# Fitting a nanobody to a NUDIX protein surface

A surface that mixes aromatic rings, flexible loops and acidic side chains makes competing demands on a binder. Rings offer area for packing, but any polar group buried alongside them needs a partner to make up for the water it loses. This was the problem facing a nanobody against a MutT/NUDIX family protein from Planococcaceae.

Target: MEMSNWKGAAGVCINEKNEVLLVLQGVPGEEKKWTVPAGGIEGAETVEQCCTREFFEETGLSVRVIEKLSTRAGEYEDSKVSFEVVYFKVEVTGGEIVLHREDEWIADVAWKPIAEIRELEMTYPDDAELIESLAVQ

Starting nanobody: EVQLVESGGGLVQAGGSLRLFCAASGFTLSNPIVAWLRQAPGKRREWVALINSEDRTYYADSVKDRFTISRDNAKNTVSLQMNSLKPEDTAIYFCARVFLGIPSLWGQGTQVTVSS

Predicted starting complex, target first:
Amino acid sequence: MEMSNWKGAAGVCINEKNEVLLVLQGVPGEEKKWTVPAGGIEGAETVEQCCTREFFEETGLSVRVIEKLSTRAGEYEDSKVSFEVVYFKVEVTGGEIVLHREDEWIADVAWKPIAEIRELEMTYPDDAELIESLAVQ
Amino acid sequence: EVQLVESGGGLVQAGGSLRLFCAASGFTLSNPIVAWLRQAPGKRREWVALINSEDRTYYADSVKDRFTISRDNAKNTVSLQMNSLKPEDTAIYFCARVFLGIPSLWGQGTQVTVSS
């Protein structure tokens, strides 16, 4: 069987207070950890459209893509998955943060100070370095 | 092409049962985390059931003790047995492969309609 190819997008949103918008998420039975809003491409959408759609679905905020930041890619041989996640810098254009307490996959949506990001349990620890690089000095 | 295809939906009276199937082509379902989700008209998509890589199962409170998720590695399928169906179970049901804690591949869905 050939490798399946998964492609997704992640949105890094930083406000004027040097806080990044994160979600605390994980599947049932696993420890939930902080991550930037992210998800996989659906249908015929572009990777930018995926980013804004996932950001809205997970946080309630509407955003626009400002620029591409980086791409994380890899393979999970046991699962026959190759993956690519494109990270974008985004900014808020509207909406309000929505937390559904009954959603066992997402436990929190919050602005987190970038200065404290190394103290968070992150799903992808390398995201901390990217986020720190975007802070206003 | 990598796909998930749901089947087994239909119209059923309240109190009845259905069994949904999720079949993979282009990859195997032997170890990945697989979830069933549903979306009723006018509502958010919500998770229903999940089977992890160790075959442990988890259920949303609304379906617990009525639904059972299981994996059949020989047939490369995951199924959802739905018993004691209620009108509020009416929805499009999707199966998804979960990767890195998020759904990474979706089927097109199968309609389940429960009439009273």
């Amino acid at each position: 069987m050939e490798m399946s190819n998964w492609k997704g997008a992640a949105g890094v949103c930083i406000n004027e207070k040097n806080e990044v918008l994160l979600v605390l998420q994980g599947v049932p039975g696993e420890e939930k950890k902080w991550t930037v809003p992210a998800g996989g491409i659906e249908g015929a959408e572009t990777v930018e459209q995926c980013c804004t759609r996932e950001f809205f679905e997970e946080t309630g905020l509407s955003v626009r893509v400002i620029e591409k930041l980086s791409t994380r890619a890899g393979e999970y041989e046991d699962s026959k998955v190759s993956f690519e996640v494109v990270y974008f810098k985004v900014e808020v254009t509207g909406g309000e943060i929505v937390l559904h307490r009954e959603d066992e996959w997402i436990a929190d949506v919050a602005w987190k100070p970038i200065a404290e990001i190394r103290e968070l349990e992150m799903t992808y620890p390398d995201d901390a370095e990217l986020i720190e690089s975007l802070a206003v000095q | 092409e990598v796909q998930l295809v749901e089947s087994g939906g239909g119209l059923v009276q309240a109190g009845g049962s259905l069994r949904l199937f999720c079949a993979a082509s282009g990859f195997t379902l032997s170890n990945p985390i697989v979830a069933w989700l549903r979306q009723a008209p006018g509502k958010r998509r919500e998770w229903v059931a999940l089977i992890n890589s160790e075959d442990r199962t988890y259920y949303a409170d609304s379906v617990k003790d009525r639904f059972t998720i299981s994996r059949d590695n020989a047939k490369n399928t995951v199924s959802l047995q739905m018993n004691s169906l209620k009108p509020e179970d009416t929805a499009i049901y999707f199966c998804a492969r979960v990767f890195l804690g998020i759904p990474s591949l979706w089927g097109q869905g199968t309609q389940v309609t429960v009439s009273s």

All structures and binding effects here are computed and would need experimental confirmation. Numbering runs sequentially along each chain, without an antibody scheme. Each round made replacements in the binder and compared the result with the parent, the best design so far.

## R97I + L100V

In CDR3, R97 grazed the target's V81, and L100 rested against the target's Y124. Predicted engagement was comparable after R97I + L100V, so the parent stayed. I97 made no lasting contact, while V100 still reached Y124, suggesting that a shorter hydrophobic side chain could do leucine's job.

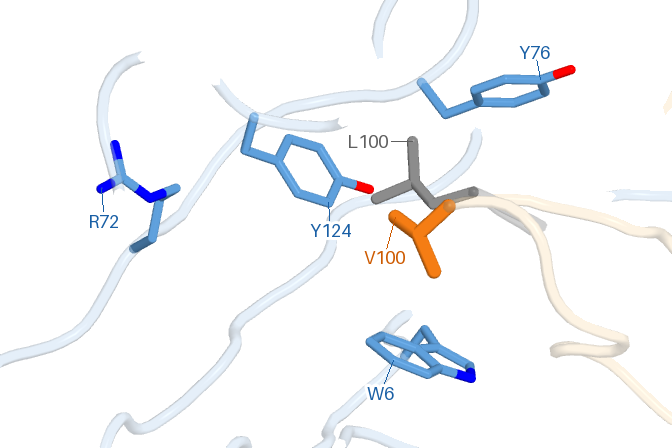
L100V near the target's W6, Y76 and Y124, with the old side chain gray, the new one orange and target residues blue. These views use one predicted model apiece and draw its polar contacts as dashes; a bond that most other predictions lack is treated as absent in the text.

## G26K + L50Y + L100K

G26 in CDR1 had no regular partner, L50 in CDR2 lay against the target's V27 and W105, and L100 met its Y124. Together the replacements hurt predicted binding and were dropped. The variant could not be placed reliably on the target, so contacts offered no explanation. Crowding at 50 or added positive charge could have contributed.

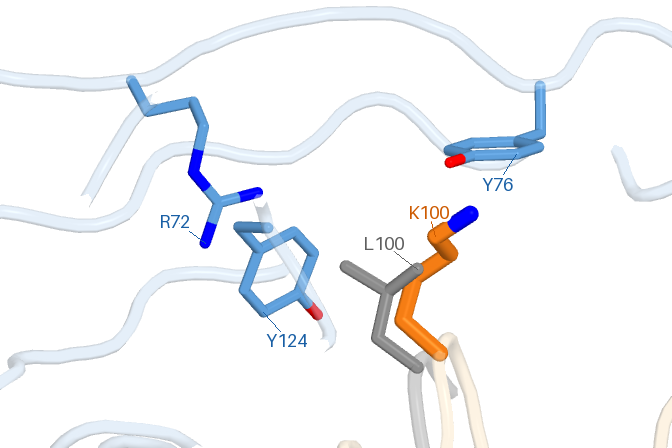
L100K, overlaid on the parent's pose, near the target's R72, Y76 and Y124.

## L100E + G101S + S104A

Within CDR3, L100 leaned on the target's Y124, G101 brushed its V27 and W105, and S104 held its W6 through packing and a backbone hydrogen bond. The replacements left a stronger predicted binder, which became the parent.

E100 kept the packing and added a hydrogen bond to Y124, plausibly because a carboxylate suits a tyrosine hydroxyl. S101 met the target's G26, and A104 preserved the W6 contacts. The binder's R44 also bonded to the backbone of the target's E57, and R97 formed a salt bridge with the target's D78. No single replacement could be credited.

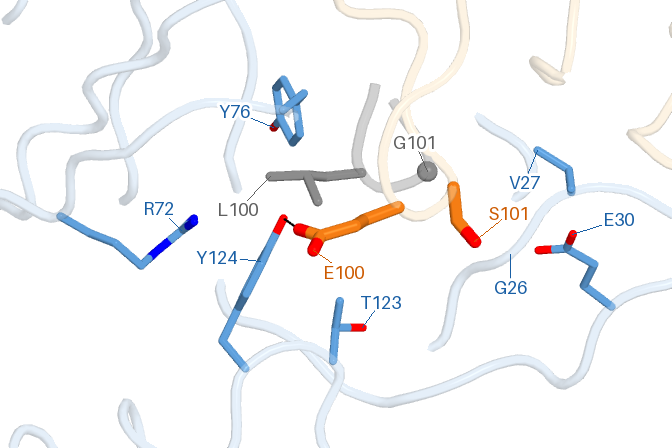
L100E + G101S near the target's G26, Y76 and Y124.

## P32E + F99I + P103V + A104I

P32 in CDR1 was unengaged. F99 contacted the target's Y76 and V81, P103 its W105, and A104 its W6, including the backbone bond. Modelled engagement improved, and all four replacements were carried forward.

I99 kept phenylalanine's partners, I104 spanned W6 and V81, and E32 skimmed the target's S79. The backbone bond to W6 now came from V103, which has the amide hydrogen that proline lacks. The binder's E100 gained a hydrogen bond to Y76, while R97 traded its salt bridge for a bond to the S79 backbone. The loop as a whole seemed better seated.

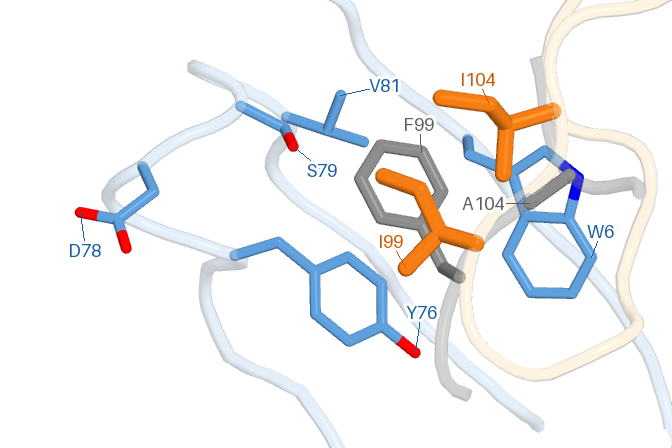
F99I + A104I near the target's W6, Y76 and V81.

## L50K + E100Q + S101K

L50 covered the target's V27 and W105, E100 bonded to its Y76 and Y124, and S101 engaged its G26 and the V27 backbone. This set badly hurt predicted binding and was discarded. With no trustworthy pose, the cause remained uncertain, although lysine would be costly to bury in leucine's hydrophobic spot.

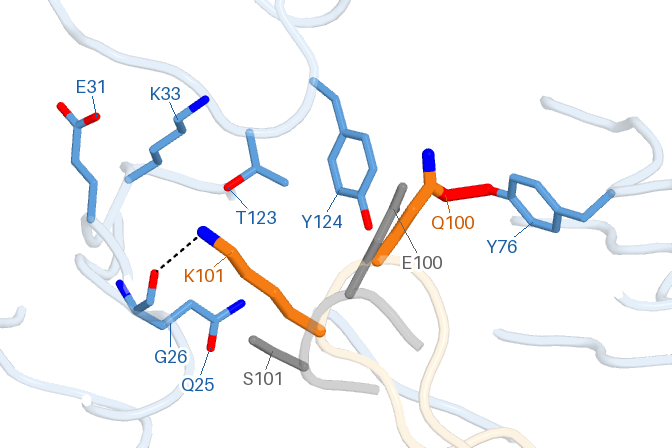
S101K + E100Q near the target's Q25, G26, Y76 and Y124.

## F27P + T28H + I104V

In CDR1, F27 grazed the target's M1 and T28 had no partner, while I104 lay across the target's W6 and V81. The result was an about equally good predicted binder, and the parent stayed. V104 kept both partners, so isoleucine's extra carbon appeared dispensable. H28 remained free, and small gains, including P27 against the target's K80, brought no evident benefit.

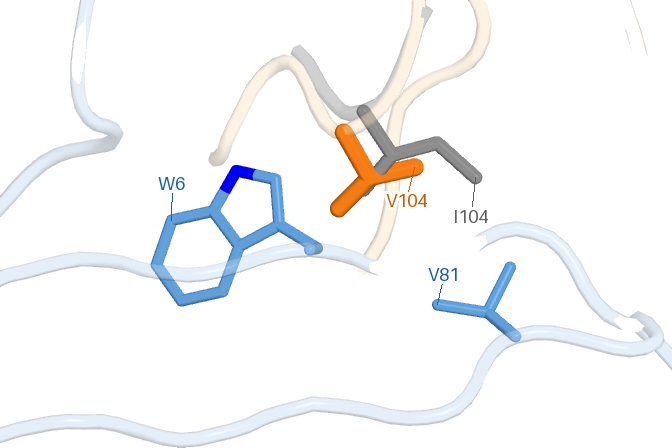
I104V beside the target's W6 and V81.

## Y58L + R97I + S101D + I104R

Y58 in CDR2 rested on the target's P28 and G29. R97 bonded to the target's S79 backbone, S101 to its V27 backbone, and I104 contacted its W6 and V81. Predicted engagement fell, and the set was rejected.

R104 gained hydrogen bonds to the target's Y76 and Y124 but left V81. L58 lost P28, I97 and D101 lost their predecessors' bonds, and the binder's A35 and L50 came off the target's W105. The new bonds apparently could not cover these losses.

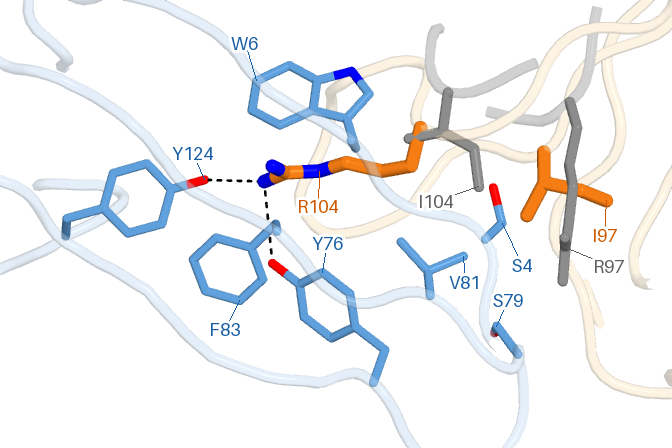
I104R + R97I near the target's W6, Y76, S79 and Y124.

## T28L + Y58T + I104V

T28 was free, Y58 covered the target's P28 and G29, and I104 met its W6 and V81. The combination hurt predicted binding and was dropped. L28 found no partner, T58 kept only P28, V104 kept only W6, and the binder's L50 lost the target's W105. Since I104V had been tolerated in another combination, removing the broad ring at 58 was the likelier cause.

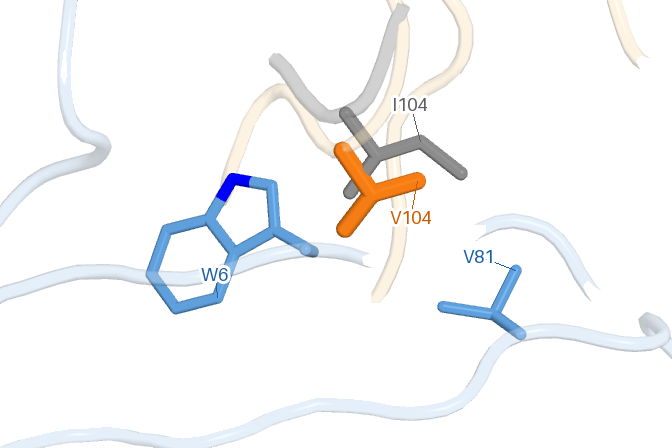
I104V with the target's W6 and V81.

## N31G + V34I + R56K

N31 and V34 in CDR1 and R56 in CDR2 had no persistent hold on the target. Replacing them left predicted binding about the same, and the parent stayed. The new residues were equally unengaged, probably explaining the indifference.

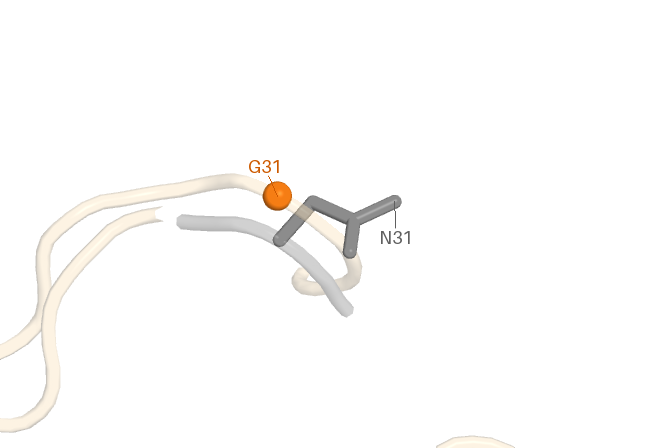
N31G, with no target residue close enough to be drawn.

## A35E + I104V

A35 in CDR1 sat against the target's W105, and I104 against its W6 and V81. Modelled engagement dropped sharply, and the pair was discarded.

E35 still touched W105, but the binder's W47 and L50 lost it, S101 left the target's G26, and V104 left V81. Given the earlier tolerance of I104V, A35E was the main suspect: a larger, charged side chain probably disrupted the hydrophobic cluster around the tryptophan.

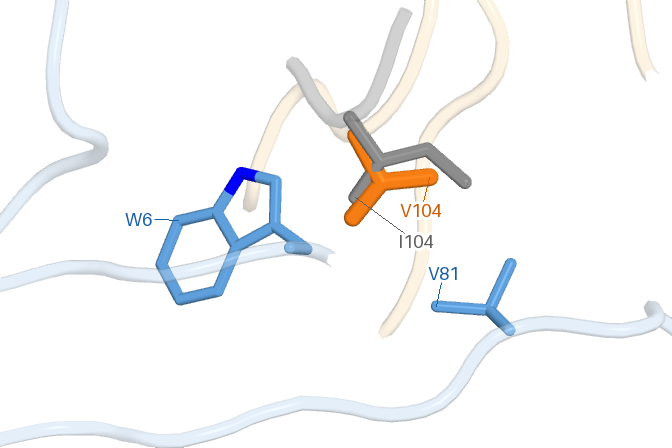
I104V next to the target's W6 and V81.

## E32L + A35L + I99Y

E32 skimmed the target's S79, A35 met its W105, and I99 contacted its Y76 and V81. The replacements greatly hurt predicted binding and were not kept.

L35 touched W105, but the binder's L50 again lost it, hinting that size mattered at 35 even without charge. L32 was unengaged and Y99 kept only Y76. The binder's R97 and E100 also lost their bonds to S79 and Y76, so the blame could have been shared.

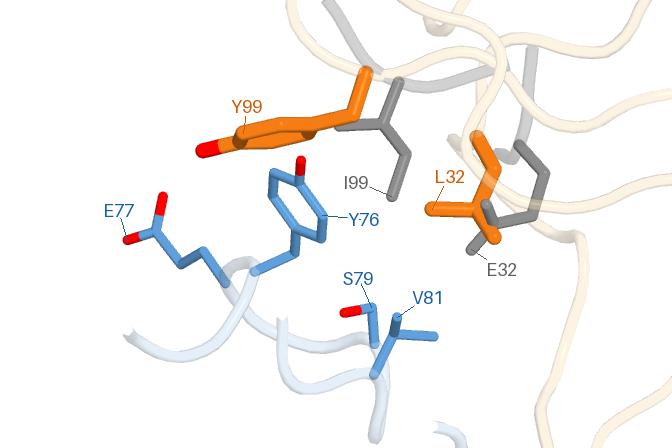
I99Y + E32L near the target's Y76, S79 and V81.

## S101H + I102H

S101 touched the target's G26 and bonded to its V27 backbone, while neighboring I102 lay against its W6. The pair made a stronger predicted binder and became the parent.

H101 gave up the V27 bond but hydrogen-bonded to the target's Q25 and packed against its Q25, G26 and T123. H102 kept W6, reached the target's A38 and bonded to its Y124. Histidine combines a flat ring with polar nitrogens, which probably suited this mixed surface, though neither replacement was tried alone.

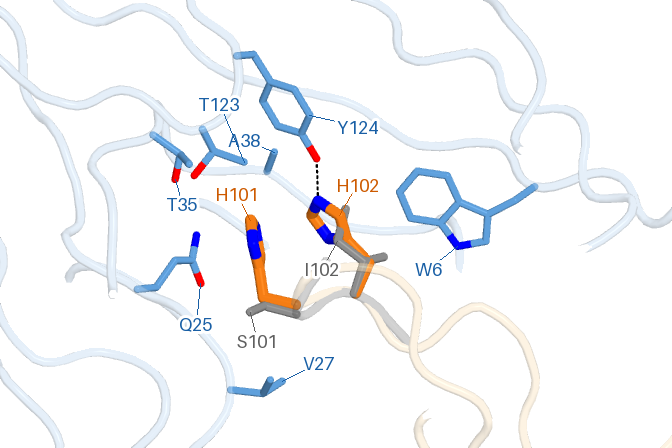
S101H + I102H near the target's W6, Q25, A38, T123 and Y124.

## L50Q + I99G

L50 contacted the target's V27 and W105, and I99 its Y76 and V81. Predicted engagement fell steeply, and the parent stayed.

Q50 bonded to the target's P28 backbone but abandoned W105, as did the binder's A35. G99 merely brushed V27, and the binder's R97 and E100 lost their bonds to the target's S79 and Y76. Removing hydrophobic support in both places probably shifted the interface, despite new contacts elsewhere.

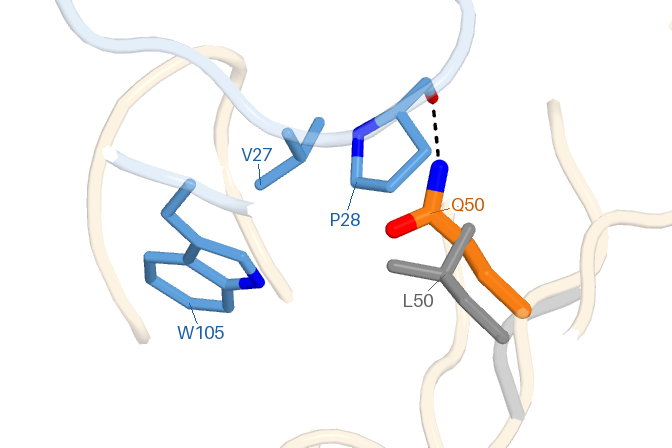
L50Q near the target's V27, P28 and W105.

## L50P + Y58F + H101Y + V103I

L50 met the target's V27 and W105, Y58 its P28 and G29, and H101 and V103 bonded to its Q25 and W6 respectively. These replacements severely hurt predicted binding and were dropped.

F58 kept tyrosine's contacts, and Y101 packed widely, but the Q25 and W6 bonds vanished. P50 and the binder's A35 lost W105, while its W47 lost the target's P28 and E104. Proline may have distorted the strand at 50, although the larger ring at 101 could also have moved the interface.

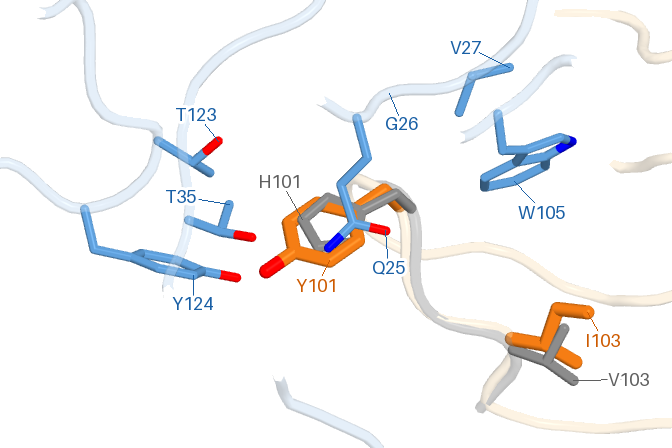
H101Y + V103I near the target's Q25, T35, W105 and Y124.

## F27L + T28N

Neither F27 nor T28 engaged the target in this parent. The replacements gave an about equally good predicted binder and were not adopted. Both positions stayed free, suggesting they contributed little directly. Elsewhere, the binder's W106 reached the target's E42, while E100 lost the target's Y76.

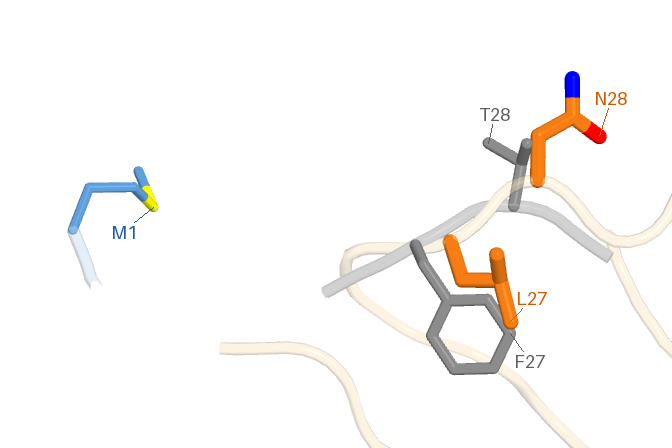
F27L + T28N near the target's M1.

## V98L + E100W

V98 in CDR3 touched the target's W105, and E100 bonded to its Y76 and Y124. Modelled engagement was reduced, and the pair was rejected. W100 packed against the target's T123 and Y124 without glutamate's hydrogen bonds. L98 retained W105, but the binder's L50 lost it. Missing bonds, crowding around W105, or both could explain the decline.

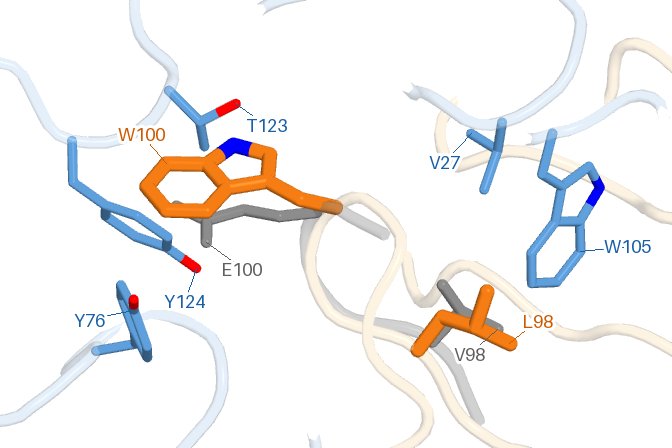
E100W + V98L near the target's Y76, W105, T123 and Y124.

## E32Q + H101N + V103A + I104T

E32 grazed the target's S79, H101 bonded to its Q25, V103 made the backbone bond to its W6, and I104 rested on that same residue. Predicted binding was essentially unchanged, and the parent stayed.

A103 and T104 preserved the W6 interactions, Q32 bonded to S79, and N101 bonded to the target's V27 backbone instead of Q25. These new bonds may have offset the binder's I99 leaving the target's V81 and H102 losing its bond to the target's Y124.

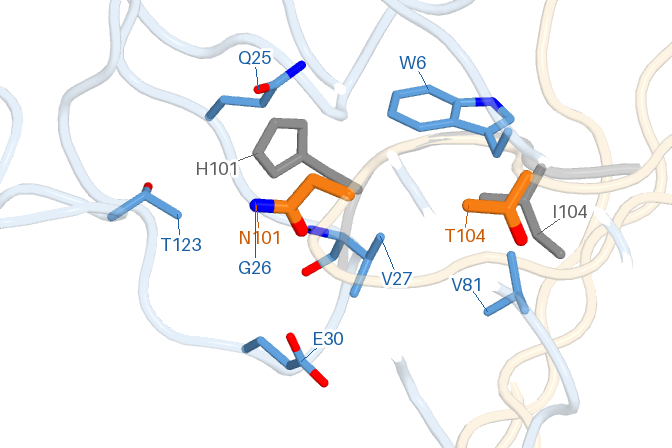
H101N + I104T near the target's W6, Q25, G26 and V27.

## What the target wants from a binder

The best design came from the S101H + I102H round and differed from the start by P32E + F99I + L100E + G101H + I102H + P103V + S104I. Its predicted binding was far better, and its interface was modelled with confidence.

Final nanobody: EVQLVESGGGLVQAGGSLRLFCAASGFTLSNEIVAWLRQAPGKRREWVALINSEDRTYYADSVKDRFTISRDNAKNTVSLQMNSLKPEDTAIYFCARVIEHHVILWGQGTQVTVSS

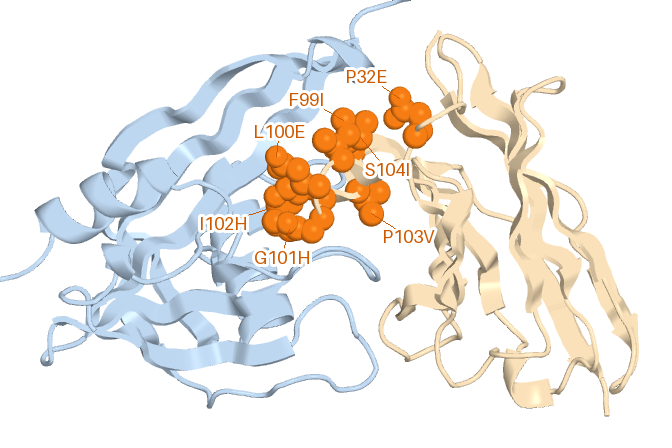
The final complex, with the target pale blue, the binder pale orange and side chains that differ from the start as orange spheres.

The predictions favored a close hydrophobic fit around the target's W105, with a small A35, W47, L50 and V98 from the binder. A ring at binder position 58 covered the target's P28 and G29. In the framework, R45 paired with the target's E42 and R44 bonded to its E57 backbone.

In CDR3, they favored hydrophobic I99 against the target's Y76 and V81, followed by side chains that both pack and hydrogen-bond: E100 toward the target's Y76 and Y124, H101 toward its Q25, and H102 between its W6 and Y124. Position 103 supplied a backbone bond to W6, with valine or alanine, and 104 accepted isoleucine, valine or threonine against that ring. Binder positions 27, 28, 31, 34 and 56 appeared permissive.

Although replacements were always tried in combination, the predictions argued against enlarging position 35, replacing L50, removing the ring at 58, or putting glycine or tyrosine at 99. Above all, they disfavored new contacts gained at the expense of the packing around the target's W105.